Student: What surface does this minibinder cover on its target, the Topo IA-type catalytic domain-containing protein from Burkholderia ubonensis?

The target is: MCNSEPRLAHTLFSIQREAAVRFRYDPAATLADLHVLYERGLVSYPRTECGYLPDDQFKAAGKLVKALRGVVRVEGAQSFTVNHKFKGPAWNDARVYEHHGISPTPAGTLALVGLSDAQVNLYLLVCEAFLKLFEAPPS

The starting binder is: SEAREELFDRAAKQIKKIFIALVLILIEEDEDVAEEIRKQYERFVERLKDESSIETLERFLRSLLKAVKGLNSPELKALKEFARELLEELEEEE

Tutor: A largely nonpolar patch of helices and loops, edged with charges. The structures here are modeled, and the binding effects are estimates, untested by experiment. Residues are the binder's unless we assign them to the target.

Student: Leu24 touches target Thr109 and Tyr123, and Ile25 shares that threonine. What comes of leucine 24 to phenylalanine with isoleucine 25 to glutamine?

Tutor: A predicted reduction in binding. Phe24 additionally reaches target Leu64, Ala67, Leu68 and Pro106, but Gln25 has no lasting partner. Either ring crowding or the lost isoleucine could be responsible.

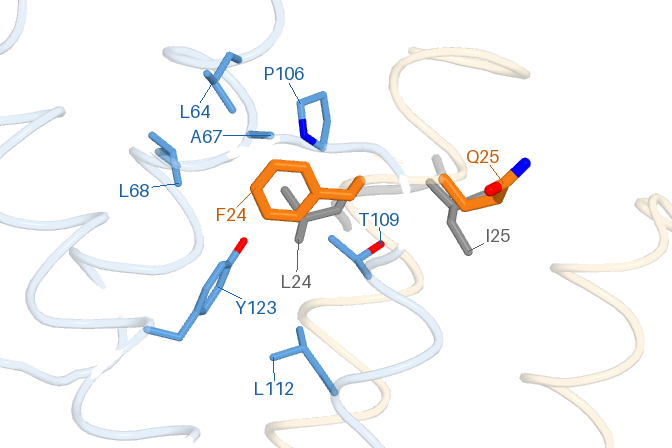
Leucine 24 to phenylalanine and isoleucine 25 to glutamine near target Thr109 and Tyr123, with old side chains gray, new ones orange and target residues blue. Here and below, any dashes link polar atoms that lie close in one sampled model; some don't hold up in repeat predictions, and the text doesn't count them.

Student: Gln14 hydrogen-bonds to the backbone of target Val113. Does glutamine 14 to valine at least match the baseline, our best design so far?

Tutor: No, it is predicted to fall short. Valine's side chain cannot make that bond, which probably explains the loss.

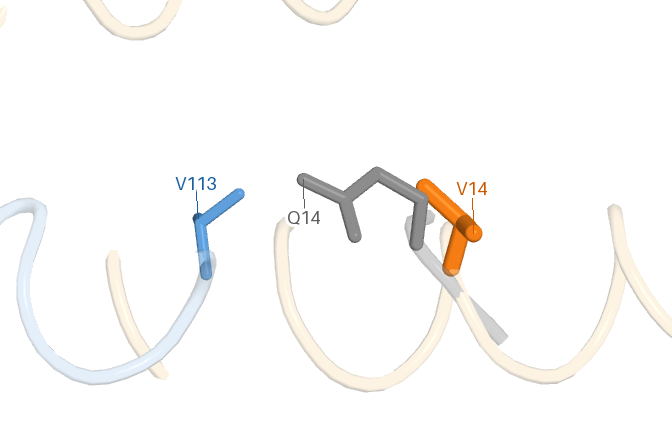
Glutamine 14 to valine beside target Val113.

Student: Glu31 only grazes target Lys63. What happens in the glutamate 31 to tryptophan variant?

Tutor: Predicted binding goes down. Trp31 finds no stable contact, and removing a negative charge near the lysine may hurt.

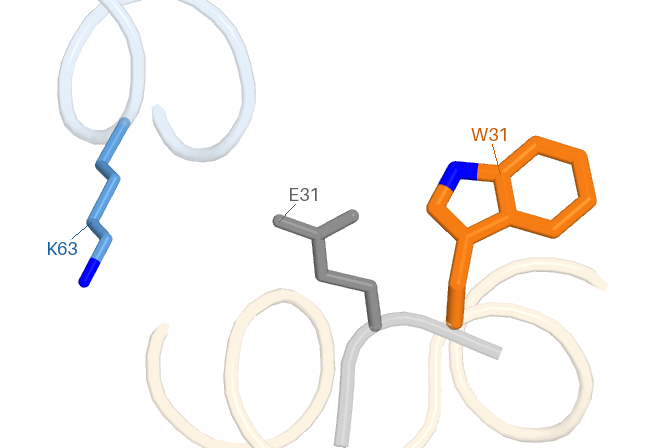
Glutamate 31 to tryptophan beside target Lys63.

Student: Leu79 rests on target Leu110. Is leucine 79 to asparagine, with glutamate 31 to valine, an upgrade?

Tutor: No, a large predicted downgrade. Val31 is disengaged, Asn79 merely brushes target Ala111, and Gln14 loses its hydrogen bond. Uncovering the target leucine may be costly, though neither substitution is isolated.

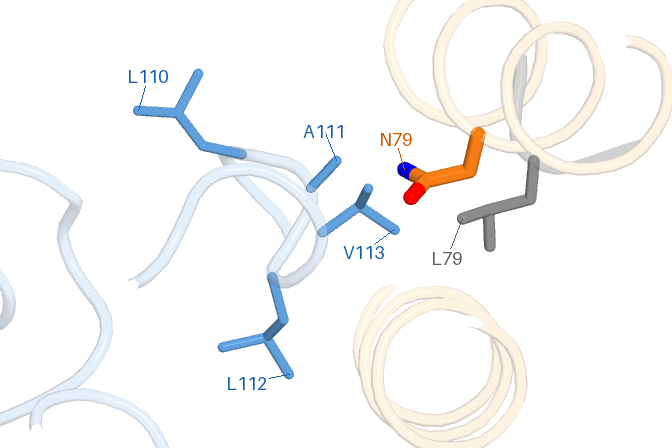
Leucine 79 to asparagine near target Leu110 and Ala111.

Student: Phe82 lies against target Val113. What if we combine phenylalanine 82 to leucine with leucine 24 to asparagine, back at target Thr109 and Tyr123?

Tutor: Modeled binding gets much weaker. Leu82 keeps its partner, but Asn24 loses the tyrosine and Gln14 its bond. A polar amide in nonpolar surroundings is one plausible cause.

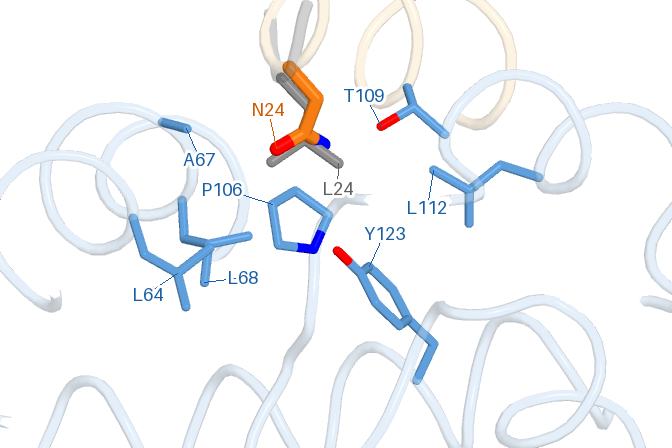
Leucine 24 to asparagine near target Thr109 and Tyr123.

Student: At that same spot, what is the outcome of leucine 24 to isoleucine alone?

Tutor: A predicted improvement, and this becomes the baseline. Ile24 keeps target Thr109 and loses target Tyr123, so the contacts don't explain the gain. Its different branching may fit better.

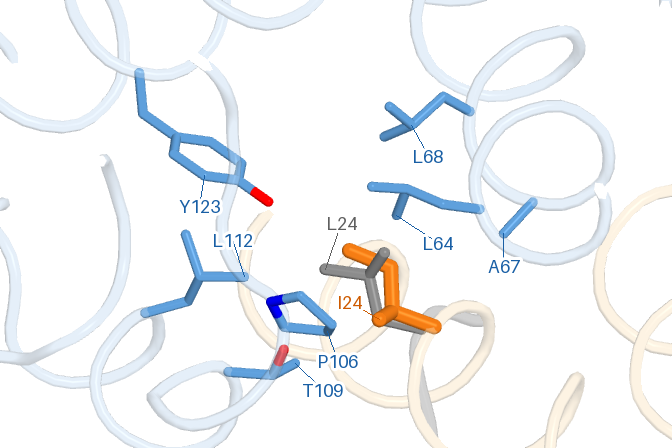
Leucine 24 to isoleucine near target Leu64, Thr109 and Tyr123.

Student: Val23 meets target Ala67, and Glu28 meets target Lys63. Does valine 23 to tyrosine with glutamate 28 to lysine clear the new bar?

Tutor: No, it is expected to fall short. Tyr23 adds target Gly70, while Lys28 leaves target Lys63 and skims target Pro106. Repulsion between the lysines or the ring's bulk could contribute.

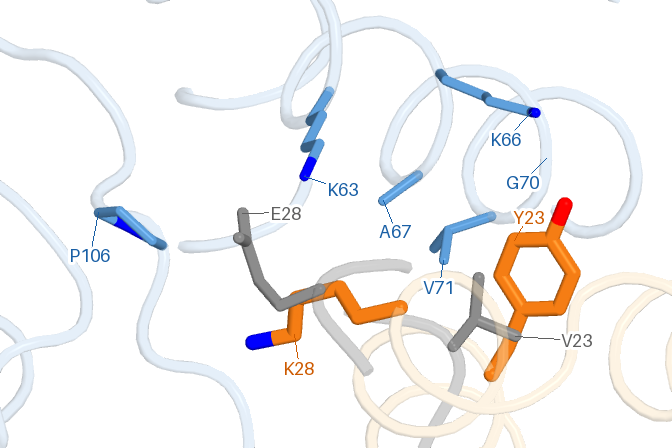
Valine 23 to tyrosine and glutamate 28 to lysine near target Lys63, Ala67 and Gly70.

Student: Ile18 hardly reaches target Val113. What happens with isoleucine 18 to valine, plus valine 23 to leucine over target Ala67?

Tutor: Binding is expected to drop. Both positions keep the same contacts, which leaves the result unexplained.

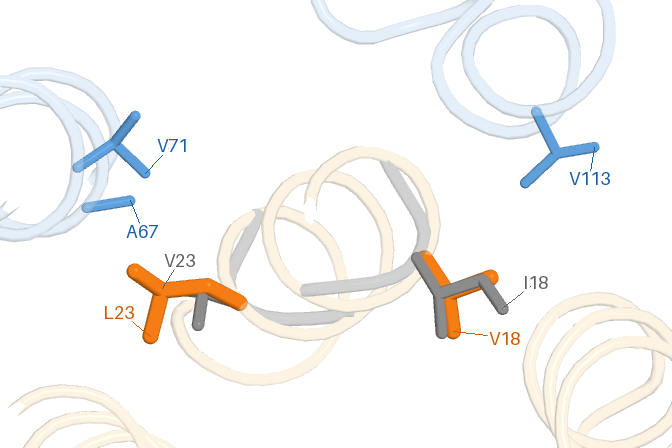
Valine 23 to leucine and isoleucine 18 to valine near target Ala67, Val71 and Val113.

Student: Glu42 forms a salt bridge with target Arg73 and touches target Val74. Is glutamate 42 to aspartate an upgrade, together with valine 23 to arginine?

Tutor: No, a predicted sideways move, so the baseline stays. Arg23 hydrogen-bonds to the backbone of target Lys66 and Ala67, while the shorter Asp42 loses both partners. Gains and losses may cancel.

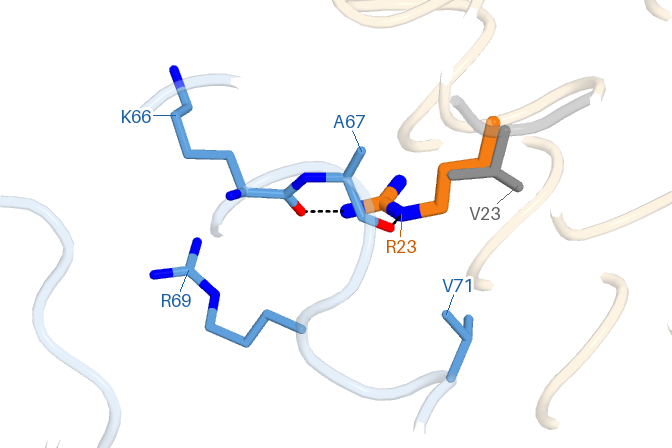
Valine 23 to arginine near target Lys66 and Ala67.

Student: Ala21 sits against target Leu112. What if we go with alanine 21 to glutamine, paired with glutamate 28 to aspartate at target Lys63?

Tutor: Computed binding gets far weaker. Gln21 hydrogen-bonds to the backbone of target Leu110 and Leu112, but Ile24 and Ile25 lose target Thr109, Gln14 loses its bond, and Asp28 scarcely reaches the lysine. The larger residue at 21 may wedge the surfaces apart.

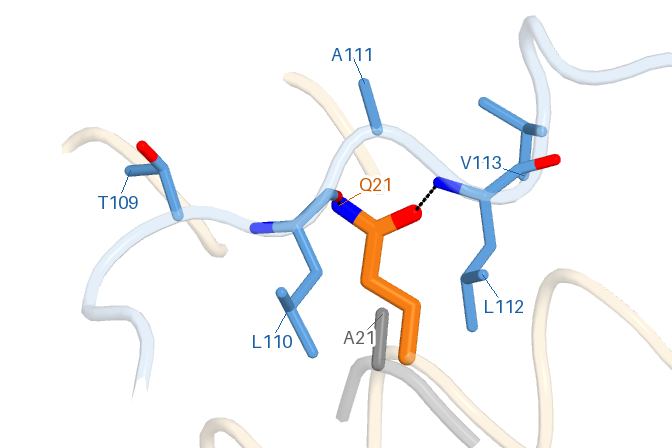
Alanine 21 to glutamine near target Thr109, Leu110 and Leu112.

Student: Returning to the salt bridge with target Arg73, what comes of glutamate 42 to lysine?

Tutor: No meaningful predicted shift, and the baseline stands. Lys42 has no lasting partner, suggesting that this bridge contributes little.

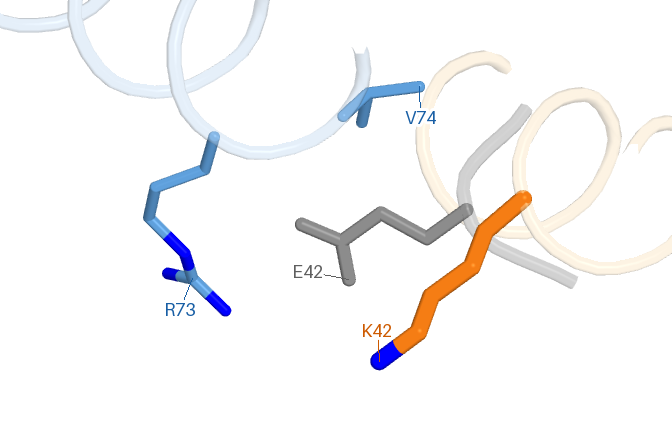
Glutamate 42 to lysine beside target Arg73 and Val74.

Student: Ile27 covers target Lys63, Lys66 and Ala67, while Arg38 touches target Gly70 and hydrogen-bonds to the backbone of target Lys66. Does isoleucine 27 to methionine with arginine 38 to methionine match the baseline?

Tutor: Yes, it is predicted to surpass it, and both substitutions carry forward. The methionines keep the same packing partners, though the hydrogen bond goes. Flexible nonpolar chains may settle better, or removing a positive charge near target Arg73 may help; their effects can't be separated.

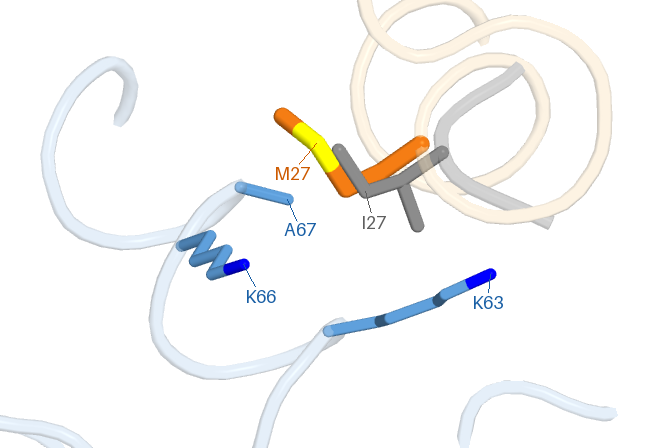
Isoleucine 27 to methionine near target Lys63, Lys66 and Ala67.

Student: Val45 just brushes target Val74. What happens with valine 45 to arginine, plus phenylalanine 82 to isoleucine at target Val113?

Tutor: Modeled binding goes down. Arg45 gains a salt bridge with target Glu75, and Ile82 still meets target Val113, so the contacts offer no clear cause. Losing the aromatic ring might outweigh the bridge.

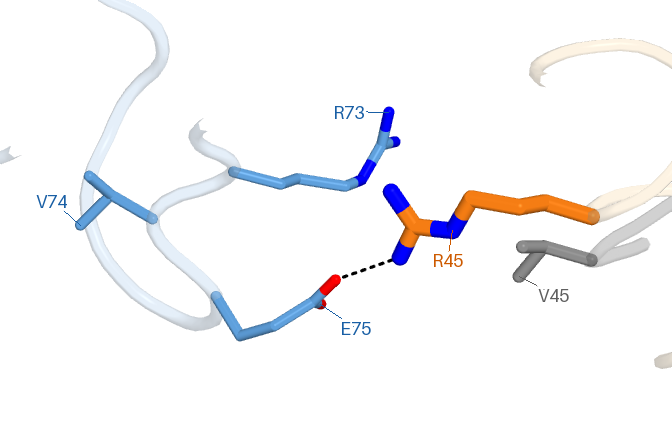
Valine 45 to arginine near target Val74 and Glu75.

Student: Lys16 pairs with target Glu75. Is lysine 16 to arginine an upgrade?

Tutor: No, a predicted downgrade. Arg16 keeps the salt bridge and adds a hydrogen bond to target Asn121, so the contacts don't account for it.

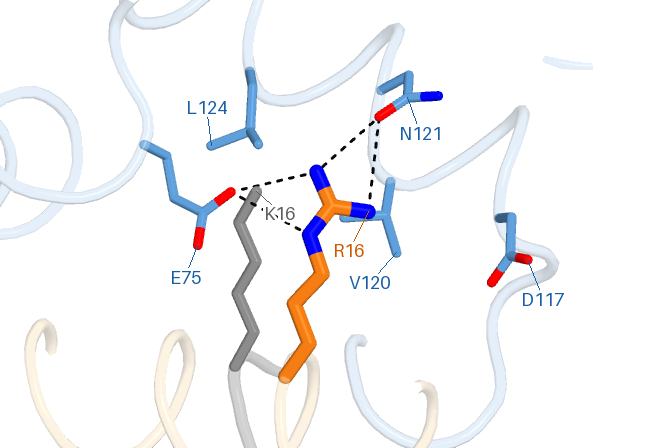
Lysine 16 to arginine near target Glu75 and Asn121.

Student: Tyr41 leans on target Val74, which Val45 grazes. What if we choose tyrosine 41 to arginine and valine 45 to methionine?

Tutor: Predicted binding is roughly unchanged, so neither is kept. Arg41 sits near the like charge of target Arg73, Met45 is disengaged, and Lys16 and Glu42 lose their salt bridges. This edge seems tolerant.

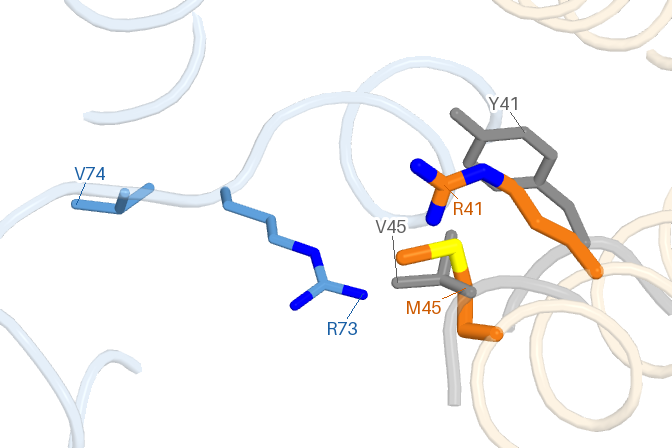
Tyrosine 41 to arginine and valine 45 to methionine beside target Arg73 and Val74.

Student: Lys17 lies across target Val113 and Val120 and hydrogen-bonds to the backbone of target Leu115. What is the outcome of lysine 17 to valine?

Tutor: A large predicted reduction. Val17 touches target Leu112 and Val113 but loses target Val120 and the hydrogen bond, and Gln14's bond goes too. Lysine probably suits this spot because its long carbon chain covers nonpolar surface while its amine reaches the backbone.

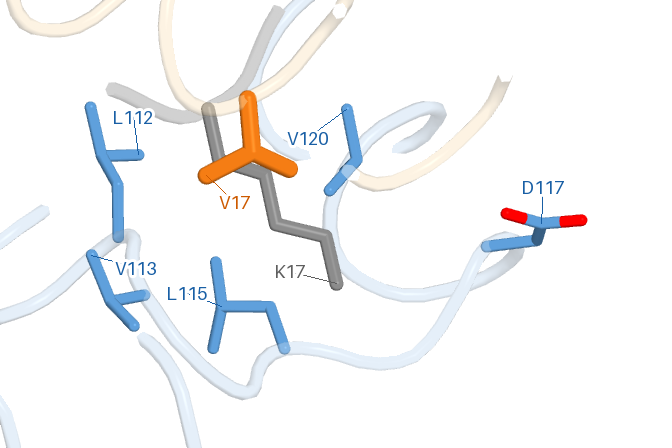
Lysine 17 to valine near target Val113, Leu115 and Val120.

Student: Which design comes out best overall?

Tutor: The one combining leucine 24 to isoleucine, isoleucine 27 to methionine and arginine 38 to methionine. It is predicted to bind far better than the starting binder, with a confidently modeled interface.

Its sequence is: SEAREELFDRAAKQIKKIFIALVIILMEEDEDVAEEIMKQYERFVERLKDESSIETLERFLRSLLKAVKGLNSPELKALKEFARELLEELEEEE

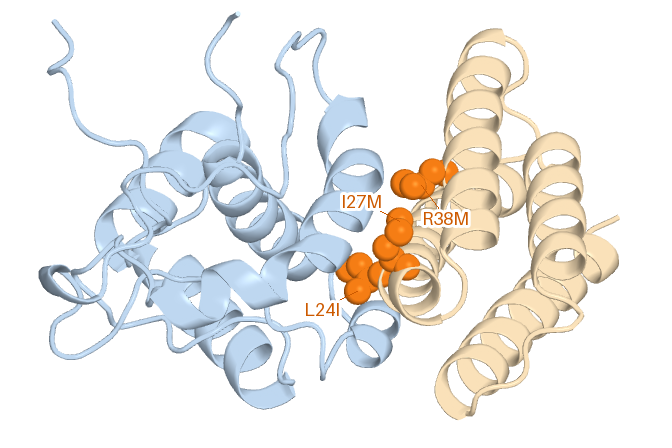
The whole final complex, with the target pale blue, the binder pale orange and side chains that differ from the start as orange spheres.

Student: So what does this target want from a binder?

Tutor: The predictions favor a nonpolar center: Ile20 against target Val71 and Leu112, a small residue at 21, and isoleucines at 24 and 25 against target Thr109. Around it they favor methionines together at 27 and 38, Leu79 on target Leu110 and Phe82 on target Val113. Gln14 and Lys17 supply long side chains that hydrogen-bond to the target backbone; every large predicted loss includes losing Gln14's bond, though that may be a symptom.

They also favor keeping Lys16, and glutamates at 28 and 31 near the target's lysines, while 41 and 42 look more forgiving. They argue against valine at 14 or 17 and, less certainly because the substitutions come paired, against polar amides at 21, 24, 25 or 79. Extra contacts alone don't ensure better predicted binding.